Antibody Fv variants against 7,8-dihydroneopterin aldolase

The target is 7,8-dihydroneopterin aldolase from Alphaproteobacteria.

Target sequence: MKTEIIIRNLRIHGYHGLKEAEKALGQIFEVDITCDMHTDVPPRDVMEDTVCYGEICDLVVSVSENEVFNLIETLAERIASAIFASFPPIQKVRVEIRKPRAPIRHIVNHVGIAIERDRHG

Starting Fv, numbered sequentially along each chain, with H: and L: marking heavy and light chain residues and target residues left unprefixed: VH: QVQLQQSGPRLVRPSQTLSLTCAISGDSVDAERTVWSWIRQSPSRGLEWLGRTQYTGGWHNDYAVSVKSRITVNPDTSRNQFTLQLNSVTPEDTALYYCARLALQPDGRLSYYWGQGTLVTVSS VL: QSALTQPASVSGSPGQSITISCTGTSSDVGLGDSASWYQQHPDKAPKVLLYDVSERASGVSSRFSGSKSGNTASLTISGLQAEDQADYHCSSHARNRDLVFGGGTKLTVL

Predicted starting complex, target first:
């Protein structure tokens, strides 16, 4: 049985980016996370048998606050690595990061990236 | 025509709290795409960034690692100012203290403004 | 003991060009386009000259230019003038989100 933990549009203020305006002023990043848990048996009705999505959100905020990255791809990869390190039941992570105010000349709602990582490769 | 007016005591005894105020005119402390900072300068250490405050739908503060255990920066929208509090000072905290504004202009350029500084001496 | 290394002093004659270096690490000067330069005359607050390595702030003369190679940023002042005599500071945003400064360079115009 696979259980999917879903976090949609976690909004964080971060200082990631190449330019001074990004590193000095920051911006809002929108983050989606999907985590797959491997379980061969149904969980009991106890928190010990699952992963708290509130704790995943706290971890994402902590990764963003502890370090500045030039590229949101690097931030996404660091988030995925941190999730695997902190939550052993999780077997697959998808991380999407959006910049709703990216400075491009085209009219879009946002630009962003997504990565998908399996725990074992 | 943003102006920053600094105030606070110029002499502080060791172990006390250093408190400085930066009053803002020509802009609001909660202005969008604007960050408010404290920087200090001494002969032995040069320029040191201490921390910043910023409104982004809520208040967000960051502090330099070297002082984060002792520092608080407080915005005050009712007085349109922001303050520095630095606890447990030593003579090594003697410096010229600046408040500063960094803002992103509509044309995409950055606008910088520094106050004129307040010399604070920490001595018995 | 600053986080970024600058020469303590440089000198030049009117009309010459000079370059001031600012050396850090891959976690600050080498991190993106995070390099800025400030000019400071005696008894005055610093004034920004350049940000984003080479972008001139409003009102700054084209005699001031910047570049970066690896972990070293450079400020070049061409056509030196007497009023260029000042202290010059570099700064960079670091990976830990600190803003870090160089020790400063005193420019003397002879």
């Amino acid at each position: 049985m696979k259980t999917e933990i879903i976090i949609r549009n976690l909004r964080i203020h971060g200082y990631h980016g190449l330019k001074e305006a990004e590193k000095a002023l920051g911006q809002i990043f929108e983050v989606d996370i999907t985590c797959d848990m491997h379980t061969d048996v149904p969980p009991r009705d106890v928190m010990e048998d699952t992963v708290c999505y509130g704790e995943i959100c706290d971890l994402v905020v902590s990764v963003s606050e502890n370090e500045v990255f030039n590229l949101i791809e690097t931030l996404a990869e660091r988030i995925a690595s941190a999730i695997f390190a902190s939550f052993p039941p999780i077997q697959k992570v998808r991380v999407e990061i959006r910049k709703p105010r990216a400075p491009i000349r085209h009219i879009v709602n946002h630009v962003g990236i997504a990565i998908e990582r399996d725990r074992h490769g | 025509q943003v102006q920053l007016q600094q105030s606070g005591p110029r002499l502080v005894r060791p172990s006390q709290t250093l408190s400085l105020t930066c009053a803002i005119s020509g802009d609001s402390v909660d202005a969008e795409r604007t960050v408010w900072s404290w920087i200090r300068q001494s002969p032995s250490r040069g320029l040191e960034w201490l921390g910043r405050t910023q409104y982004t739908g809520g208040w967000h503060n960051d502090y330099a690692v070297s002082v984060k255990s002792r520092i608080t920066v407080n915005p005050d929208t009712s007085r349109n100012q922001f303050t520095l509090q630095l606890n447990s000072v030593t003579p090594e905290d003697t410096a010229l203290y600046y408040c500063a504004r960094l803002a992103l202009q509509p044309d995409g350029r950055l606008s910088y403004y520094w106050g004129q500084g307040t010399l604070v001496t920490v001595s018995s | 003991q600053s986080a970024l290394t600058q020469p303590a002093s440089v000198s030049g004659s009117p009309g010459q060009s000079i370059t001031i270096s600012c050396t850090g690490t891959s976690s600050d000067v080498g991190l993106g386009d995070s390099a800025s330069w400030y000019q400071q005359h005696p008894d005055k607050a610093p004034k920004v000259l350049l940000y984003d390595v080479s972008e001139r702030a409003s009102g700054v003369s084209s005699r001031f230019s910047g570049s970066k190679s690896g972990n070293t940023a450079s400020l070049t002042i061409s056509g030196l003038q007497a009023e260029d005599q000042a202290d010059y500071h570099c700064s960079s945003h670091a990976r830990n989100r600190d803003l870090v400064f160089g020790g400063g360079t005193k420019l003397t115009v002879l």

Every structure and every judgment of binding here comes from computation, not measurement.

With L:L31S, predicted association with the target is on par with that of the starting Fv, which remains the parent sequence. In CDR-L1, L:Leu31 only grazes Lys23, Val68 and Asn70, whereas serine hydrogen bonds to Asn70. Trading marginal nonpolar contact for a polar one appears to be an even exchange.

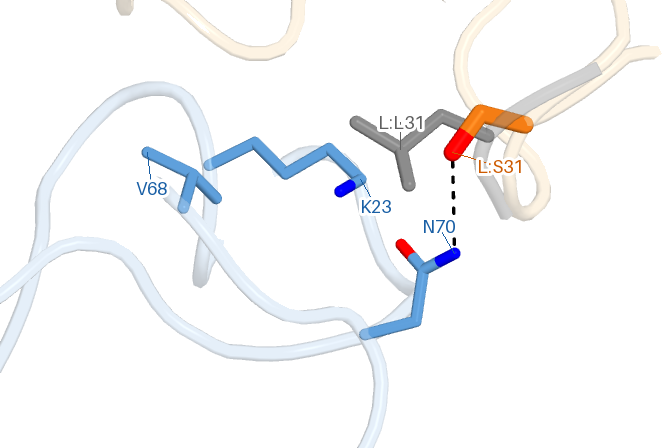
L:L31S beside Lys23, Val68 and Asn70, with the old side chain gray, the new one orange and target residues blue. The close-ups each come from a single predicted structure, whose polar contacts are dashed; only those that persist from model to model count as bonds in the text.

Following L:L31F+L:R97G, the target is expected to be bound worse than by the parent sequence, which is kept. The phenylalanine lies against Leu18 and Leu71. In CDR-L3, L:Arg97 rests on Tyr15, Glu65 and Val68 and hydrogen bonds to the Glu65 backbone, while glycine merely brushes Asn70. The pose also shifts, and H:Arg52 loses its packing against Tyr15. Neither edit can be blamed alone.

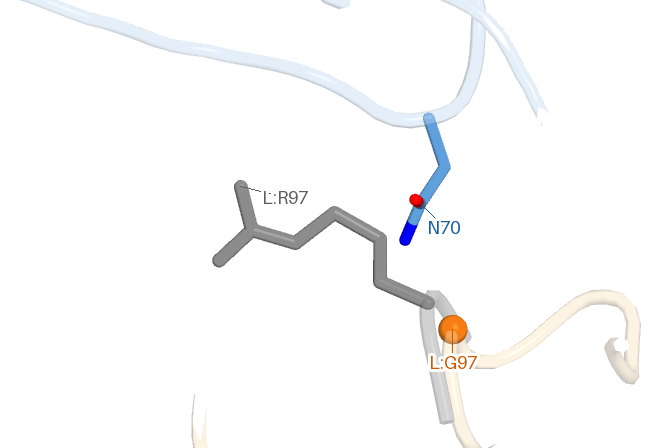
L:R97G near Asn70, with the old binder laid onto the new pose.

H:G57E enhances predicted binding and joins the parent sequence. H:Gly57 in CDR-H2 has no lasting target contact, but glutamate forms a salt bridge with Arg11 and leans on Ile28, both in target strands. Neighboring H:Thr56 now meets Ile28 too. The gain plausibly comes from a side chain that answers the arginine's charge while its methylenes cover nonpolar surface.

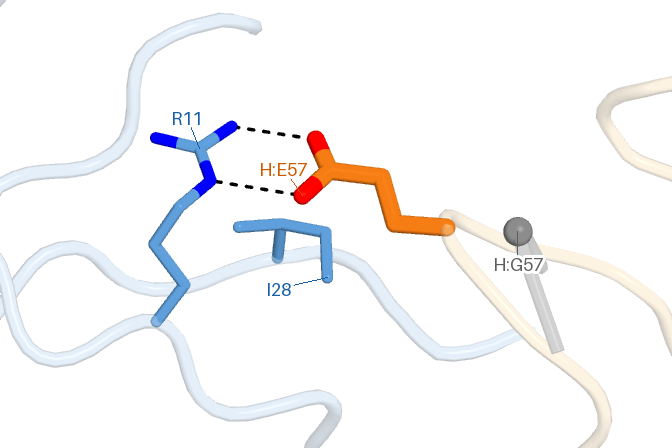
H:G57E with target residues Arg11 and Ile28.

For the design carrying H:G108L, modelled association is favored over the parent sequence, and the edit is carried forward. Glycine at this CDR-H3 position makes no steady contact. Leucine reaches Pro103, Ile104 and Arg105 in a target loop, and H:Arg33 gains a hydrogen bond to the nearby Arg101 backbone. Burying the nonpolar proline and isoleucine is a likely source of the benefit.

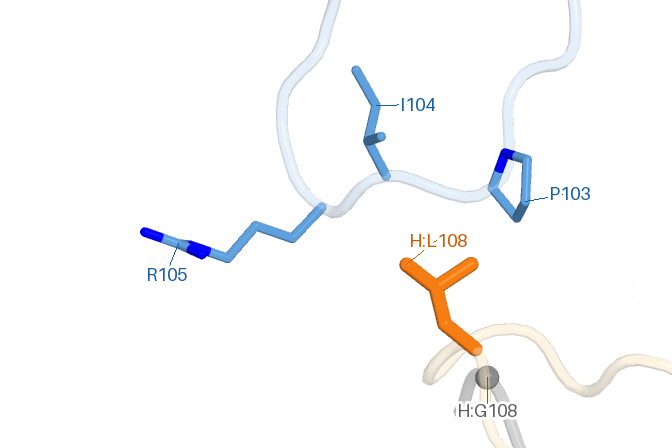
H:G108L with Pro103, Ile104 and Arg105.

After H:T34D+H:L110Y, the target is predicted to be bound less well, so the parent sequence stands. H:Thr34 in CDR-H1 skims Leu25, and aspartate loses even that. In CDR-H3, tyrosine preserves the packing of H:Leu110 against Glu20 and Ala21 and adds a hydrogen bond to Glu20. These contacts do not explain the decline, which could come from either edit.

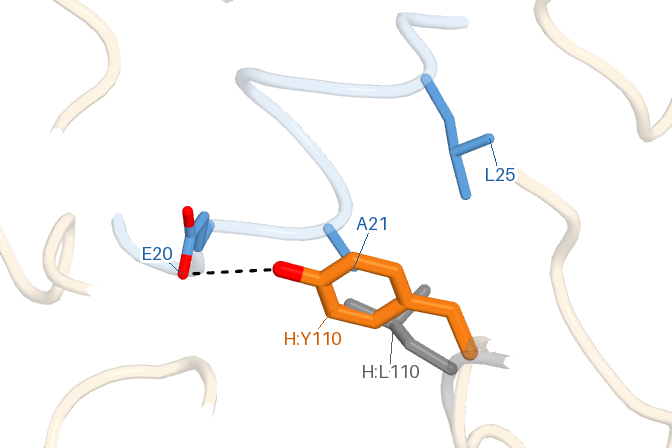
H:L110Y with Glu20, Ala21 and Leu25.

L:L99Y leaves computed binding essentially unaltered and is not retained. L:Leu99 in CDR-L3 has no consistent contact with the target, and the larger tyrosine only just reaches Glu20, probably too lightly to matter.

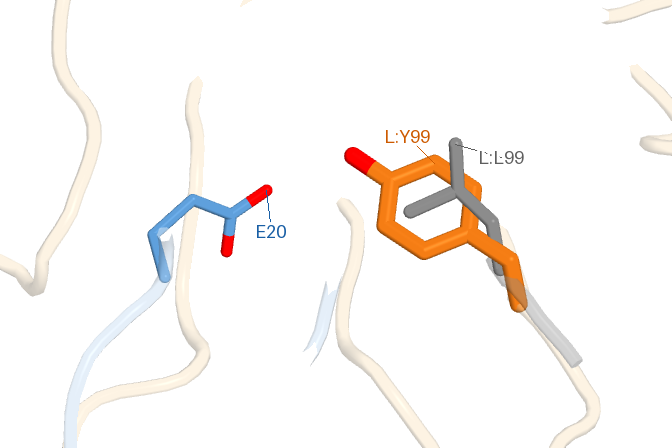
L:L99Y with target residue Glu20.

With H:Q54L+L:R97G, predicted association is favored over the parent sequence, and both edits are adopted. H:Gln54 in CDR-H2 hydrogen bonds to His13, Tyr15 and the Leu25 backbone. Leucine packs against the same residues, suggesting that their rings and aliphatic surface suit a nonpolar partner. Glycine at L:97 gives up the arginine's packing on Tyr15 and its bond to the Glu65 backbone, and barely reaches Val68. Because L:R97G also appears in an earlier, poorer design, it is tempting to credit the leucine, but no design isolates either edit.

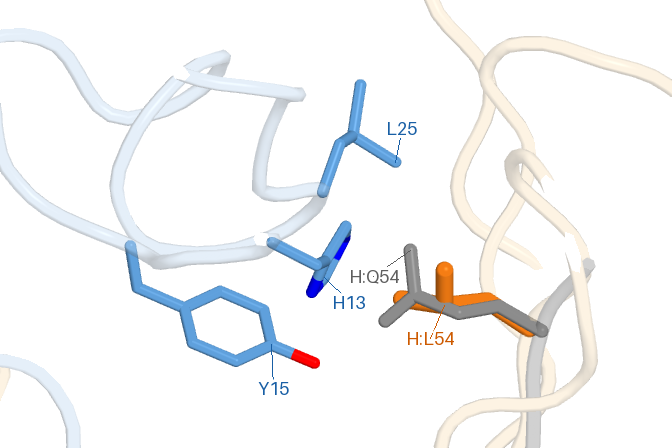
H:Q54L with His13, Tyr15 and Leu25.

Following H:L110Q+L:H93Q, the target is expected to be bound far worse than by the parent sequence, and the pair is dropped. H:Leu110 covers Glu20 and Ala21, while L:His93 in CDR-L3 hydrogen bonds to Glu20 and sits against Glu20, Lys23 and Ala24. The design yields no reliable pose, so its contacts are unknown. Flexible, polar glutamines may be poor substitutes along this target helix.

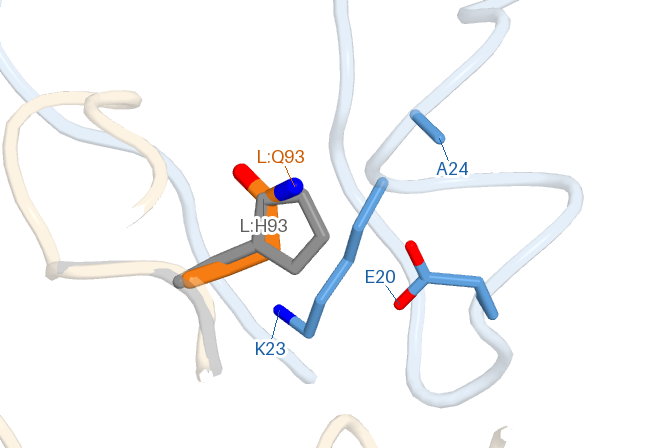
L:H93Q laid onto the earlier design's pose, with Glu20, Lys23 and Ala24.

Modelled binding is about unchanged by H:L102I, so the parent sequence keeps leucine. H:Leu102 in CDR-H3 lightly touches Glu20, Ala24 and Leu25. Isoleucine settles more firmly on Leu25, but H:Leu104 loses its packing against Ala21, and such small rearrangements may cancel.

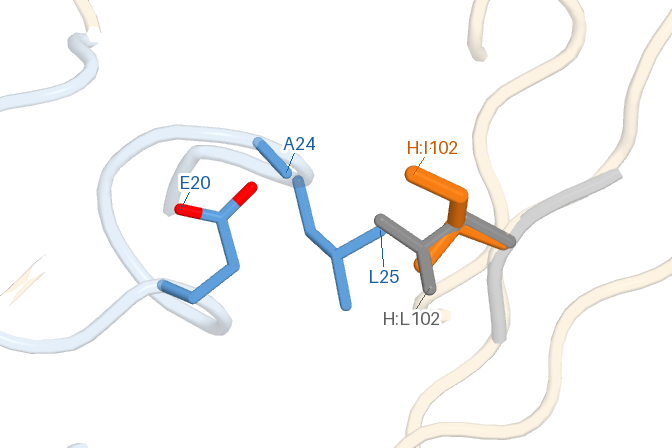
H:L102I with Glu20, Ala24 and Leu25.

For the design carrying H:R52L, predicted association is strongly disfavored relative to the parent sequence, and the edit is rejected. H:Arg52 in CDR-H2 both hydrogen bonds to Tyr15 and lies against it. With leucine, the Fv cannot be placed with confidence. This single edit suggests that the position depends on arginine's reach or its charged, hydrogen-bonding tip.

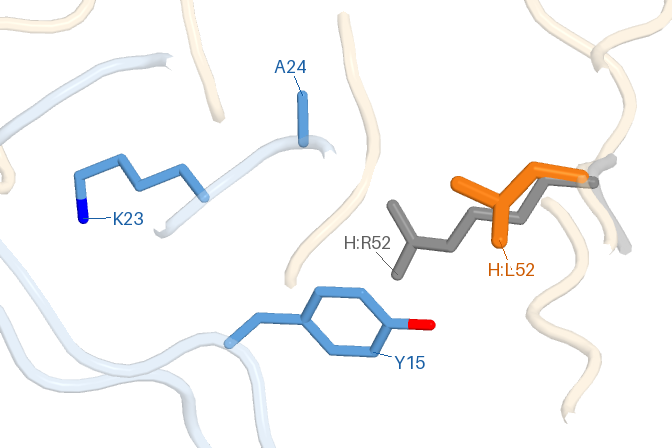
H:R52L laid onto the earlier design's pose, with Tyr15, Lys23 and Ala24.

With H:L104D+H:L110N, the target is predicted to be bound much less well, and the parent sequence is retained. Both CDR-H3 leucines press on Ala21, and H:Leu110 also on Glu20. The aspartate meets Leu25 instead, and the asparagine hardly reaches Ala21. Elsewhere, H:Glu32 and H:Arg33 lose their bonds to Arg101. Stripping nonpolar cover from the helix is a plausible cause, though each edit's share is unknown.

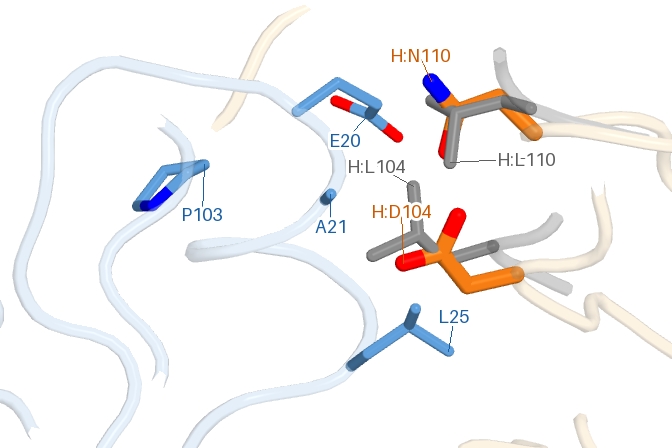
H:L104D+H:L110N with Glu20, Ala21, Leu25 and Pro103.

After L:D33I, computed binding is much the same, and the edit is set aside. Aspartate and isoleucine at this CDR-L1 position both rest on Leu18, so the charge seems dispensable in the present parent sequence.

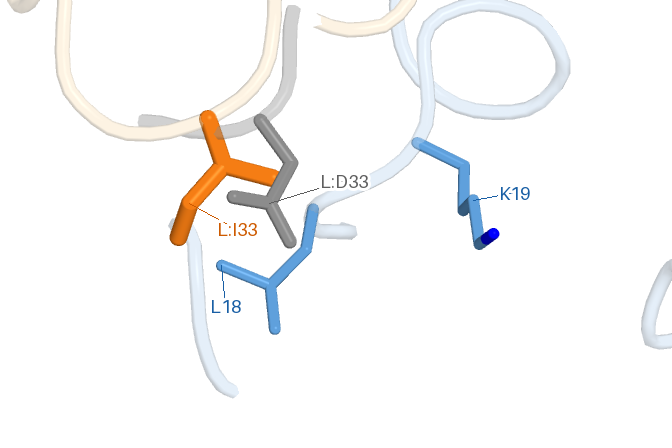
L:D33I with Leu18 and Lys19.

For H:T34F+L:D52R, modelled association is heavily disfavored relative to the parent sequence, and neither edit is kept. H:Thr34 only grazes Leu25, while L:Asp52 in CDR-L2 lies against Lys19 and hydrogen bonds to the Glu20 backbone. No trustworthy pose emerges. Arginine could break that bond and repel Lys19, but the bulky phenylalanine may also contribute.

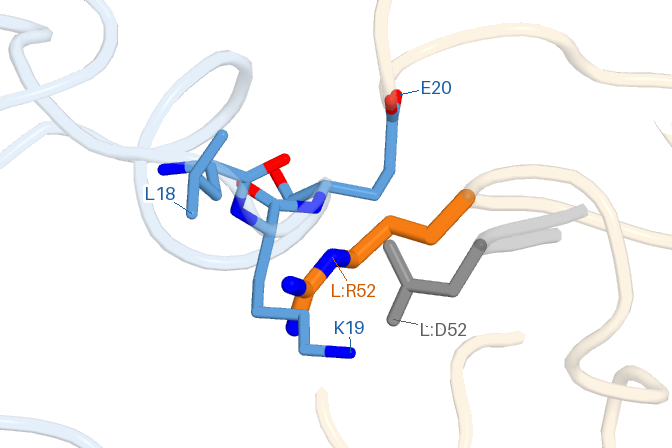
L:D52R laid onto the earlier design's pose, with Leu18, Lys19 and Glu20.

Following H:V35L+L:H93K, the target is expected to be bound far worse than by the parent sequence, which stays in place. In CDR-H1, leucine keeps the contact of H:Val35 with Leu25 and adds Ala24. Lysine at L:93 packs against Lys23 and bonds to its backbone, but loses the histidine's hold on Glu20 and Ala24. That loss would fit the poor prediction for the design containing L:H93Q, although histidine is never replaced alone and crowding by the leucine remains possible.

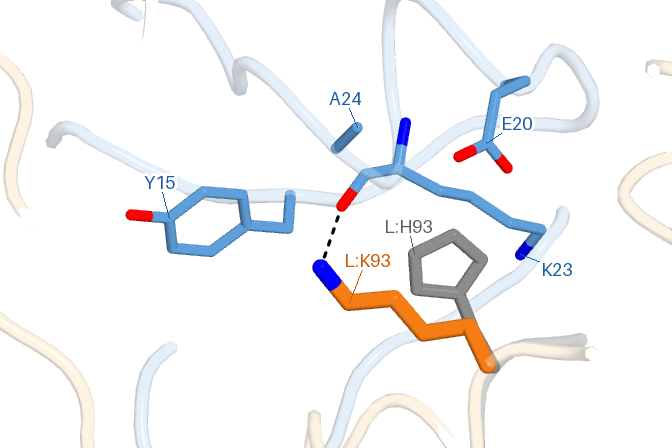
L:H93K with Tyr15, Glu20, Lys23 and Ala24.

H:R52Y sharply reduces predicted binding and is discarded. Like arginine, tyrosine hydrogen bonds to Tyr15 and packs against it. However, framework residue H:Asp62 loses both its hydrogen bond and its packing with Tyr15, and H:Thr56 comes off Ile28. Together with H:R52L, this suggests that arginine organizes the neighboring contacts, perhaps through its positive charge, in a way neither replacement can.

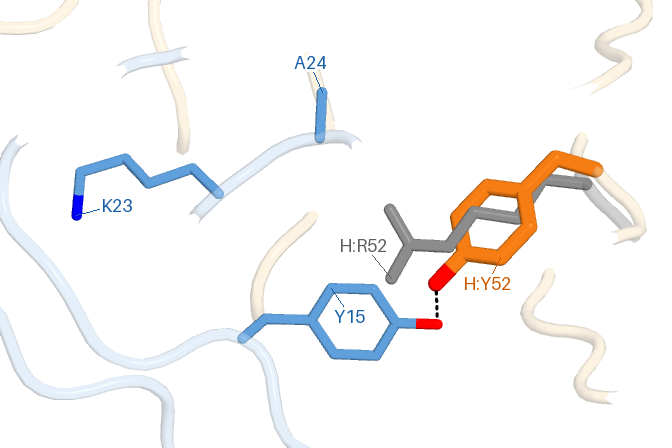
H:R52Y with Tyr15, Lys23 and Ala24.

With H:Y112M, computed association is on par with the parent sequence, which is left as it is. H:Tyr112 in CDR-H3 only brushes Glu20, and methionine makes no steady contact, so the ring appears to contribute little.

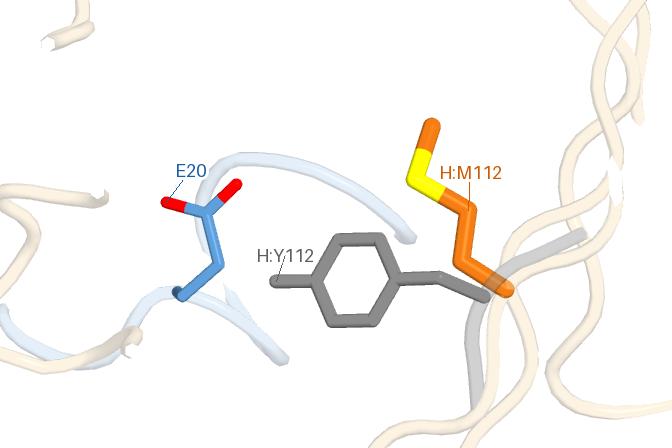
H:Y112M with target residue Glu20.

The best design overall carries H:Q54L+H:G57E+H:G108L+L:R97G. It is predicted to bind far better than the starting Fv, and its interface is modelled with confidence.

Final sequence: VH: QVQLQQSGPRLVRPSQTLSLTCAISGDSVDAERTVWSWIRQSPSRGLEWLGRTLYTEGWHNDYAVSVKSRITVNPDTSRNQFTLQLNSVTPEDTALYYCARLALQPDLRLSYYWGQGTLVTVSS VL: QSALTQPASVSGSPGQSITISCTGTSSDVGLGDSASWYQQHPDKAPKVLLYDVSERASGVSSRFSGSKSGNTASLTISGLQAEDQADYHCSSHARNGDLVFGGGTKLTVL

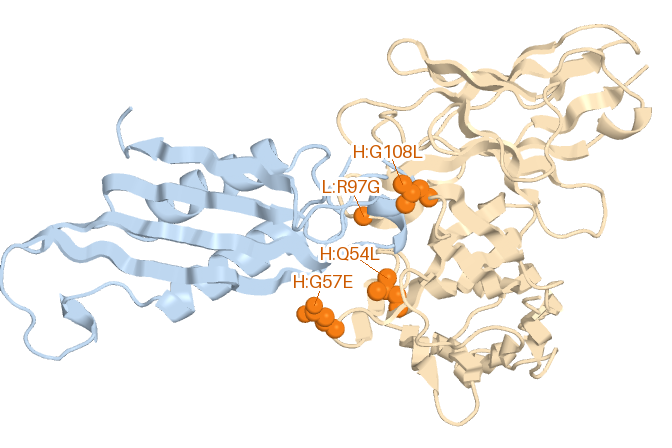
The whole final complex, with the target pale blue, the binder pale orange and side chains that differ from the start as orange spheres.

The predictions favor a binder whose CDR-H2 spans the target's strands and Tyr15. That means glutamate at H:57 facing Arg11, H:Thr56 and H:His60 against His13, and H:Arg52 with H:Asp62 holding Tyr15. Leucine at H:54 suits His13, Tyr15 and Leu25, at least alongside L:R97G. On the Arg101 to Arg105 loop, the models prefer leucine to glycine at H:108, with H:Glu32 and H:Arg33 bonding to Arg101. Both improvements traceable to single edits give a glycine position a side chain that matches nearby target surface.

Around the Glu20 to Leu25 helix, the predictions favor aliphatic cover from H:Val35, H:Leu104 and H:Leu110, with hydrogen bonds to Glu20 from L:His93 and L:Asp52. Farther along the target, L:Arg95 pairs with Glu67, though no edit tests it. The clearest thing to avoid is replacing H:Arg52. Paired edits also argue, less directly, against polar residues at H:104 and H:110, replacing L:His93, changing H:Thr34 and reversing the charge at L:52. The single edits tried at L:31, L:33, L:99, H:102 and H:112 make little predicted difference.